Researcher: Which surface of bacterial small ribosomal subunit protein uS17 does this antibody Fv cover?

Target: MSEEVSNTTTAPERERNLRKTRVGEVVSSAMDKTIVVRTVTRVPHPKFGKITKMVKKFYVHDEKNEAKVGDRVSIAETRPLSRLKRWRLVEILKH

Starting design: VH: QITLKESGPTLVKPTQTLTLTCTFSGFSLSSGDILVSWIRQPPGKALEWLASIGYDDGTYNNPSLKSRLTVTKDTSKNQVVLTMTNMDPVDTATYYCARELFVGGSLIILDVWGQGTLVTVSS VL: DIQMTQSPSSLSTSVGDRVTITCRASQGILDFLAWYQQKPGKAPKLLIYAADNLQSGVASRFSGSGSGTDFTFTISSLQPEDVATYFCQQTFEEVPTFGQGTKLEIK

Predicted starting complex, target first:
Amino acid sequence: MSEEVSNTTTAPERERNLRKTRVGEVVSSAMDKTIVVRTVTRVPHPKFGKITKMVKKFYVHDEKNEAKVGDRVSIAETRPLSRLKRWRLVEILKH
Amino acid sequence: QITLKESGPTLVKPTQTLTLTCTFSGFSLSSGDILVSWIRQPPGKALEWLASIGYDDGTYNNPSLKSRLTVTKDTSKNQVVLTMTNMDPVDTATYYCARELFVGGSLIILDVWGQGTLVTVSS
Amino acid sequence: DIQMTQSPSSLSTSVGDRVTITCRASQGILDFLAWYQQKPGKAPKLLIYAADNLQSGVASRFSGSGSGTDFTFTISSLQPEDVATYFCQQTFEEVPTFGQGTKLEIK
């Protein structure tokens, strides 16, 4: 189940209001212009209401091949770039 | 219950164009997490992925088959159509359609398959 | 493309025996590997995804393990209905590829 992470009441939005963003760690950079990013999202448990962790991995386009395994990155949802890639690299937050 | 079924000709002559239809039920191509894929299996050989199509207008073809493949859809009929040009006896195989799912964000699985249809290419 | 190599290509064993099949990827694929069962004349059936996750409705005697390049599929106690060809699939790259299969027979 995908989630909208943005808070629409406080920040200007780009033209594509449905674009989602995530922060995660690069776990693979073996493919050309493609990294795999692992994210951890905290969500309320559907039955108990307590916060739980949801781990997901995403195929992310890295046009300049600049991200390395272990990097903390910001990624954004985009139209499909391939069968697997539905996200792009926005920023390397920490090396 | 989720089902897929392949239909089309079972005998095709070399150089002819093959058209196969996958009719599915129990799901729709309305989510970015779902695709329909075509996979073939020559007799006694490994499976080979051919193409996939999702809710968007893009199709994803195996580069090894170049531009021989076209995949289209009719979401109102829950159908996906594979067209493969210039058939050759080496293309004799059982052709399957299957549901592809993203699980956990990025993992693709082929969780439900059609029964398959054997297509023989001979003169 | 990533080549998937299975071992052995065939085996014949007895009901109740433990069966082990291996799959090697030509490059690292994290845990993005699936195992399928294909009975003669039938469509493949997904058994294991993400290397070690049992698909819903699949018997608990089936299991998988591994990451990176080396993966193992196990049947803890072979049953007569397990006669089939088993194959792995990498789900890591844009072009998914399949192992050549391991044909399992009962003595």
């Amino acid at each position: 189940m995908s989630e909208e992470v943005s808070n629409t009441t406080t920040a200007p939005e780009r033209e594509r209001n449905l674009r989602k963003t995530r922060v995660g760690e690069v776990v693979s950079s073996a493919m050309d212009k493609t990294i795999v990013v692992r994210t951890v999202t905290r969500v309320p448990h559907p039955k108990f209401g307590k916060i739980t962790k949801m781990v997901k991995k995403f195929y992310v386009h890295d046009e300049k091949n600049e991200a390395k395994v272990g990097d903390r990155v910001s990624i954004a949802e985009t139209r499909p770039l391939s069968r697997l890639k539905r996200w792009r690299l926005v920023e390397i937050l920490k090396h | 219950q989720i089902t897929l079924k392949e239909s089309g000709p079972t005998l095709v002559k070399p150089t002819q164009t093959l058209t196969l239809t996958c009719t599915f039920s129990g799901f729709s191509l309305s989510s970015g997490d779902i695709l329909v894929s075509w996979i073939r299996q020559p007799p006694g050989k490994a499976l080979e992925w051919l193409a996939s199509i999702g809710y968007d207008d893009g199709t994803y073809n195996n580069p090894s088959l170049k531009s021989r493949l076209t995949v289209t859809k009719d979401t109102s009929k829950n159908q996906v159509v594979l067209t493969m040009t210039n058939m050759d006896p080496v293309d004799t195989a059982t052709y399957y359609c299957a549901r592809e799912l993203f699980v956990g964000g990025s993992l693709i699985i082929l969780d439900v398959w059609g029964q398959g249809t054997l297509v023989t290419v001979s003169s | 493309d990533i080549q998937m190599t299975q071992s052995p290509s065939s085996l014949s064993t007895s009901v109740g025996d433990r069966v082990t099949i291996t799959c090697r990827a030509s490059q690292g694929i994290l845990d993005f590997l699936a195992w399928y069962q294909q009975k003669p004349g039938k469509a493949p059936k997904l058994l294991i995804y993400a290397a070690d996750n049992l698909q819903s409705g699949v018997a608990s005697r089936f299991s998988g393990s591994g990451s990176g390049t080396d993966f193992t599929f196990t049947i803890s106690s072979l049953q007569p209905e397990d006669v089939a060809t088993y194959f792995c699939q990498q789900t890591f790259e844009e072009v998914p590829t399949f192992g050549q299969g391991t044909k399992l027979e009962i003595k």

Modeller: It covers strands including Lys57 to Tyr59 and a loop from Arg79 to Arg86. Numbering is sequential along each chain. HC and LC mark the binder's heavy and light chains; unmarked residues are the target's. All structures and binding changes are computed, without confirmation by measurement.

Researcher: Suppose someone mutates HC tyrosine 60 to histidine, replacing a ring against Ser82 and Arg83. Is that an upgrade?

Modeller: No, a large predicted downgrade, with no reliable pose. Histidine may be too small to cover that loop.

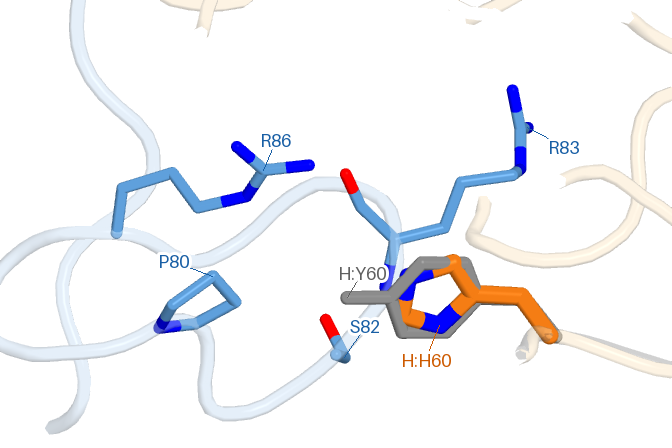
HC tyrosine 60 (gray) to histidine (orange), overlaid on the earlier pose near target Ser82 and Arg83 (blue). Here and below, any dashes link polar atoms that lie close in one sampled model; the description keeps to bonds found in a majority of the models.

Researcher: What's the verdict on HC glutamate 100 to tryptophan? The glutamate forms a salt bridge with Arg83.

Modeller: Unfavorable: much weaker predicted binding. The candidate cannot be placed confidently, plausibly because bulk replaces a complementary charge.

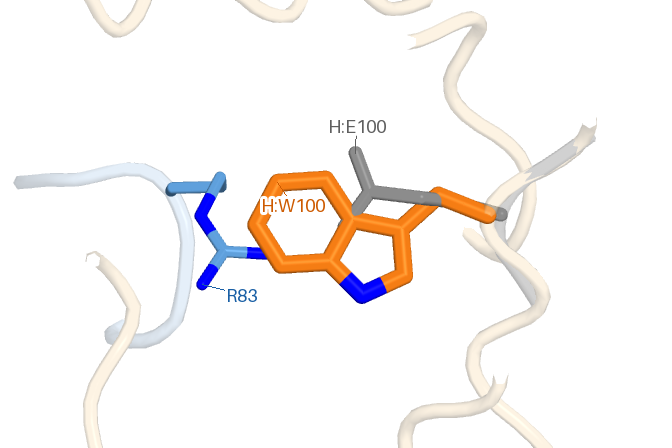
HC glutamate 100 to tryptophan, overlaid on the earlier pose near Arg83.

Researcher: LC Thr91 hydrogen-bonds to Tyr59 through its backbone. Does LC threonine 91 to asparagine make the binder stick better?

Modeller: No, predicted binding stays roughly level. The bond survives, probably because it needs no particular side chain, though HC Ser106 stops packing against Lys57. The start remains the running best.

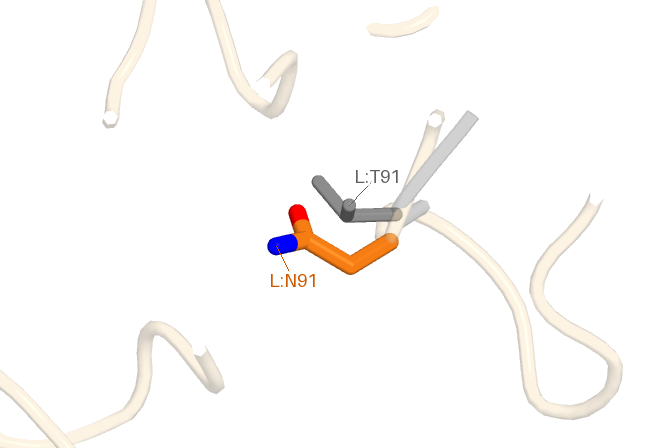
LC threonine 91 to asparagine, with no target residue close enough to draw.

Researcher: LC Phe32 lies against Lys57 and Tyr59. Would LC phenylalanine 32 to lysine be an upgrade?

Modeller: No, a steep computed downgrade, leaving the pose uncertain. Lysine likely sacrifices aromatic packing and repels Lys57.

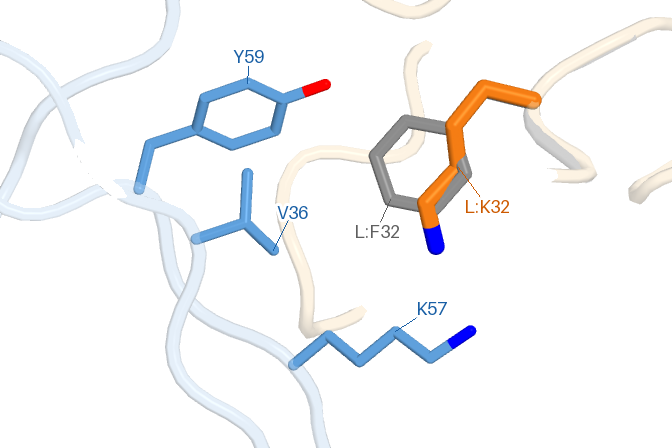
LC phenylalanine 32 to lysine, overlaid on the earlier pose near Val36, Lys57 and Tyr59.

Researcher: What's the verdict on LC proline 96 to glutamine, where proline rests against Arg83?

Modeller: Unfavorable: far weaker modelled binding, without a dependable pose. The rigid ring may shape the pocket around Arg83.

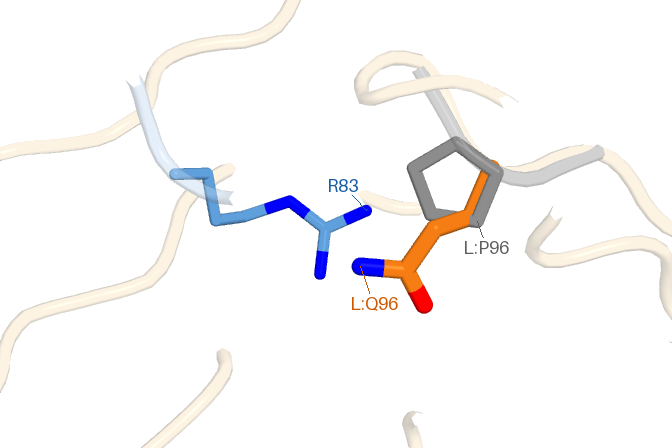
LC proline 96 to glutamine, overlaid on the earlier pose near Arg83.

Researcher: HC Gly104 only grazes Lys56 and Lys57. Does HC glycine 104 to alanine help?

Modeller: Yes, predicted binding improves, making this the running best. Alanine gains a backbone-to-backbone hydrogen bond with Lys57, while HC Ser106 loses its packing there. Reduced flexibility may settle the binder's loop against the strand.

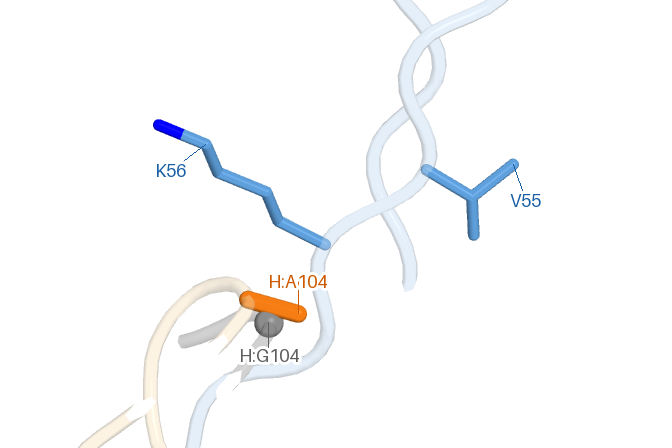
HC glycine 104 to alanine, near Val55 and Lys56.

Researcher: LC Glu94 hydrogen-bonds to Ser82, Arg83 and Leu84, and packs against the latter two. Would LC glutamate 94 to proline be an upgrade?

Modeller: No, a large predicted downgrade, with no trustworthy pose. Proline lacks both a carboxylate and a backbone NH, so it probably dismantles that network.

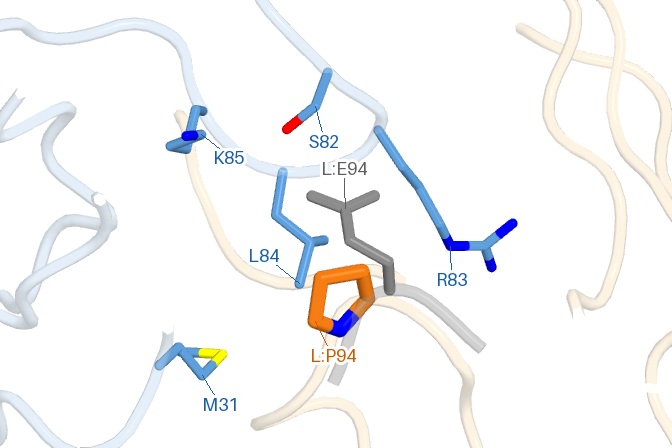
LC glutamate 94 to proline, near Ser82, Arg83 and Leu84.

Researcher: What's the verdict on HC isoleucine 108 to leucine? Isoleucine sits against Arg83 and Leu84.

Modeller: Favorable: stronger predicted binding, so leucine carries forward. It touches the same residues, and LC Thr91 loses its bond to Tyr59. These contacts don't explain the gain.

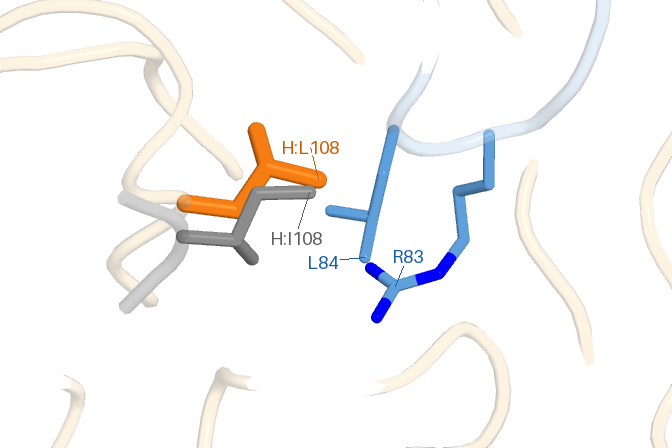
HC isoleucine 108 to leucine, near Arg83 and Leu84.

Researcher: HC Phe102 covers Leu84 and Arg86. Does HC phenylalanine 102 to isoleucine improve binding?

Modeller: No, predicted binding is far worse. Isoleucine keeps only Leu84, suggesting the ring's reach matters. Contacts also shift elsewhere: HC Asp33 gains a salt bridge with Arg86, but HC Tyr55 leaves Pro80 and HC Ser106 leaves Phe58.

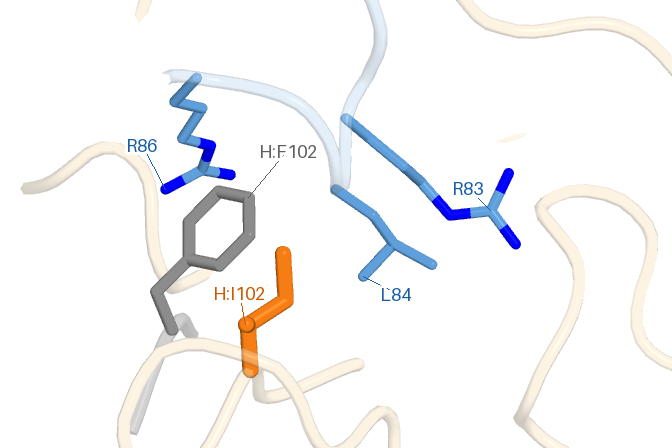
HC phenylalanine 102 to isoleucine, near Arg83, Leu84 and Arg86.

Researcher: Suppose someone mutates HC leucine 108 to glutamate, where leucine meets Arg83 and Leu84. An upgrade?

Modeller: No, a severe modelled downgrade, with the pose unresolved. Despite the nearby arginine, burying a charge against Leu84 is probably costly.

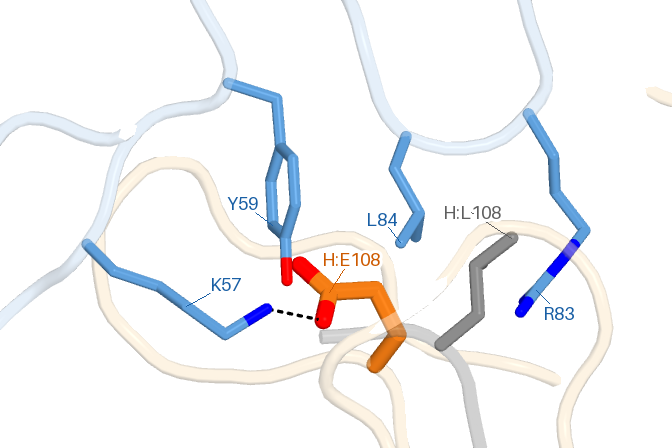
HC leucine 108 to glutamate, near Lys57, Tyr59, Arg83 and Leu84.

Researcher: And the verdict on LC glutamate 94 to tyrosine, within that network with Ser82, Arg83 and Leu84?

Modeller: Unfavorable: weaker predicted binding. Tyrosine retains the backbone bond and packing with Arg83 but loses the other contacts. That remainder may explain why it suffers less than proline.

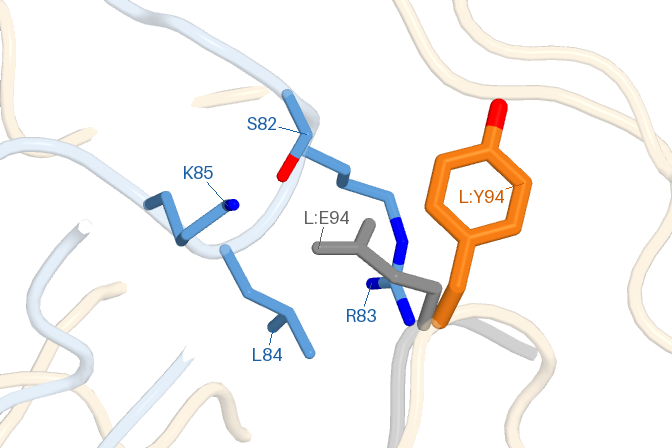
LC glutamate 94 to tyrosine, near Ser82, Arg83 and Leu84.

Researcher: HC Ala104 bonds to the Lys57 backbone, while LC Glu93 merely brushes Tyr59, Arg83 and Leu84. Do HC alanine 104 to leucine and LC glutamate 93 to threonine together help?

Modeller: Yes, predicted binding improves, and this candidate becomes the running best. Both positions keep their contacts, and LC Phe92 gains packing against Tyr59. That may contribute, but neither mutation can be credited alone.

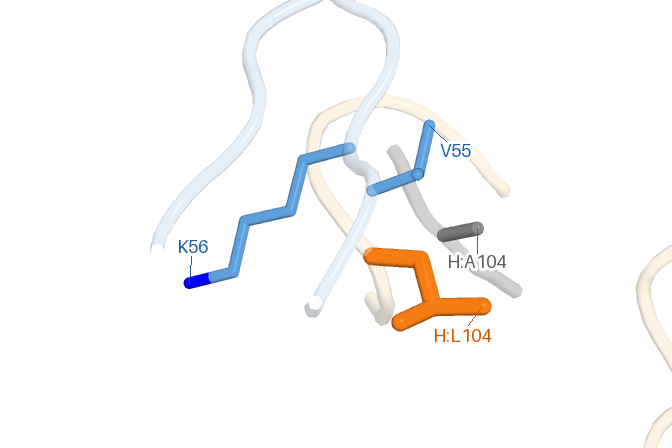
HC alanine 104 to leucine, near Val55 and Lys56.

Researcher: HC Ser106 bonds to the backbones of Lys57 and Tyr59 and nestles against Phe58 and Tyr59. Would HC serine 106 to leucine be an upgrade?

Modeller: No, a large computed downgrade. Leucine keeps the Lys57 bond and touches Lys57 and Phe58, but loses Tyr59, against which LC Phe92 also stops packing. A small hydroxyl-bearing side chain seems to fit best.

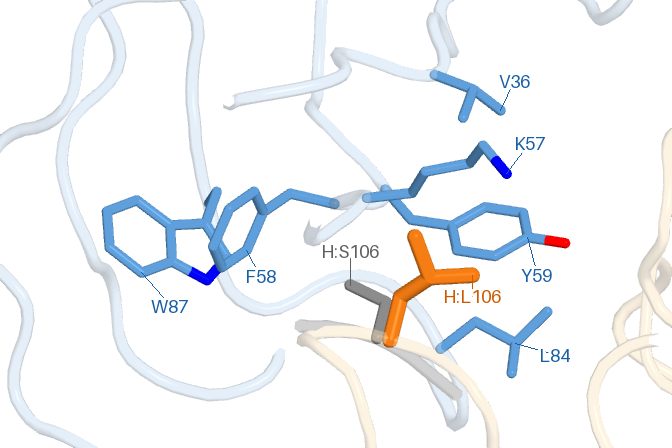
HC serine 106 to leucine, near Lys57, Phe58 and Tyr59.

Researcher: What's the verdict on HC leucine 107 to histidine? Leucine has no consistent target contact.

Modeller: Favorable: stronger predicted binding, giving a new running best. Histidine only skims Lys57, so the contacts leave the reason unclear.

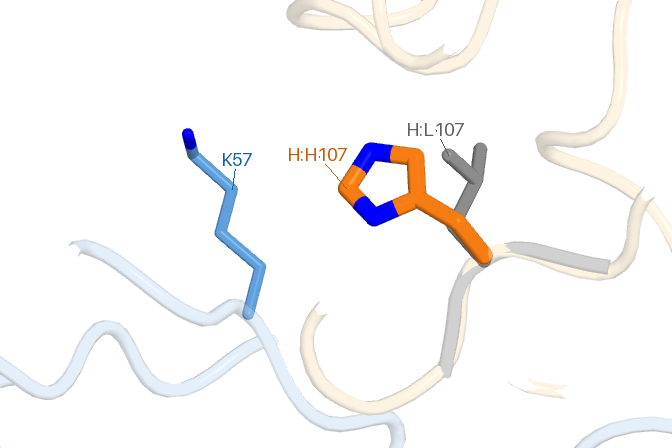
HC leucine 107 to histidine, near Lys57.

Researcher: HC Tyr55 leans on Pro80. Does HC tyrosine 55 to glutamate make the binder stick better?

Modeller: No, predicted binding is about the same, so tyrosine stays. Glutamate makes no lasting contact, suggesting this packing contributes little.

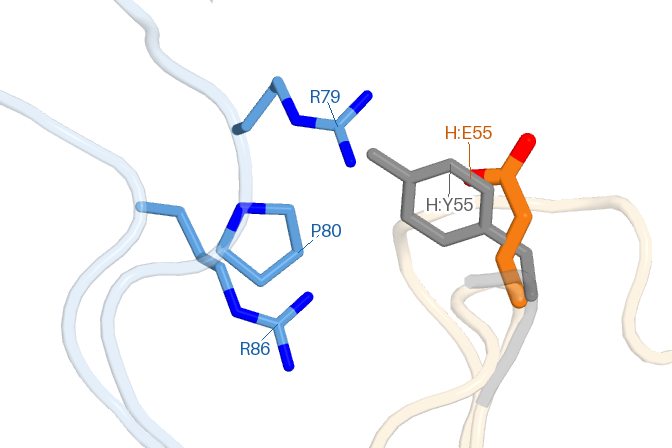
HC tyrosine 55 to glutamate, near Arg79, Pro80 and Arg86.

Researcher: Which candidate ranks best overall?

Modeller: The one combining HC Leu104, HC His107, HC Leu108 and LC Thr93. It is predicted to bind far better than the start, with a confidently modelled interface.

Its sequence: VH: QITLKESGPTLVKPTQTLTLTCTFSGFSLSSGDILVSWIRQPPGKALEWLASIGYDDGTYNNPSLKSRLTVTKDTSKNQVVLTMTNMDPVDTATYYCARELFVLGSHLILDVWGQGTLVTVSS VL: DIQMTQSPSSLSTSVGDRVTITCRASQGILDFLAWYQQKPGKAPKLLIYAADNLQSGVASRFSGSGSGTDFTFTISSLQPEDVATYFCQQTFTEVPTFGQGTKLEIK

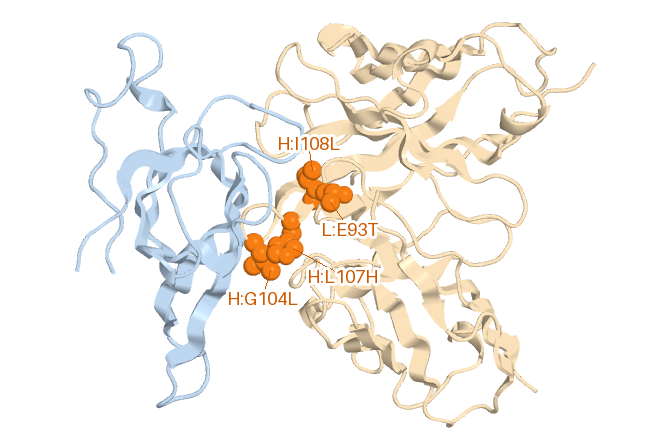
The final complex, with the target pale blue, the binder pale orange and the mutated side chains as orange spheres.

Researcher: What does this target want from a binder?

Modeller: The predictions favor surrounding Arg83 with an acid at HC Glu100 and the rings of HC Tyr60 and LC Pro96. Leu84 suits hydrophobic partners, HC Phe102 and HC Leu108, while LC Glu94 hydrogen-bonds along that loop.

On the strands, they favor aromatic packing from LC Phe32, a small polar HC Ser106, and backbone pairing with Lys57 from alanine or leucine at HC position 104. At the periphery, histidine outranks leucine at HC position 107.

They argue against putting charges on the packing sites at LC Phe32 and HC Leu108, shrinking the central aromatics, enlarging HC Ser106, or replacing either glutamate that holds the target's loop.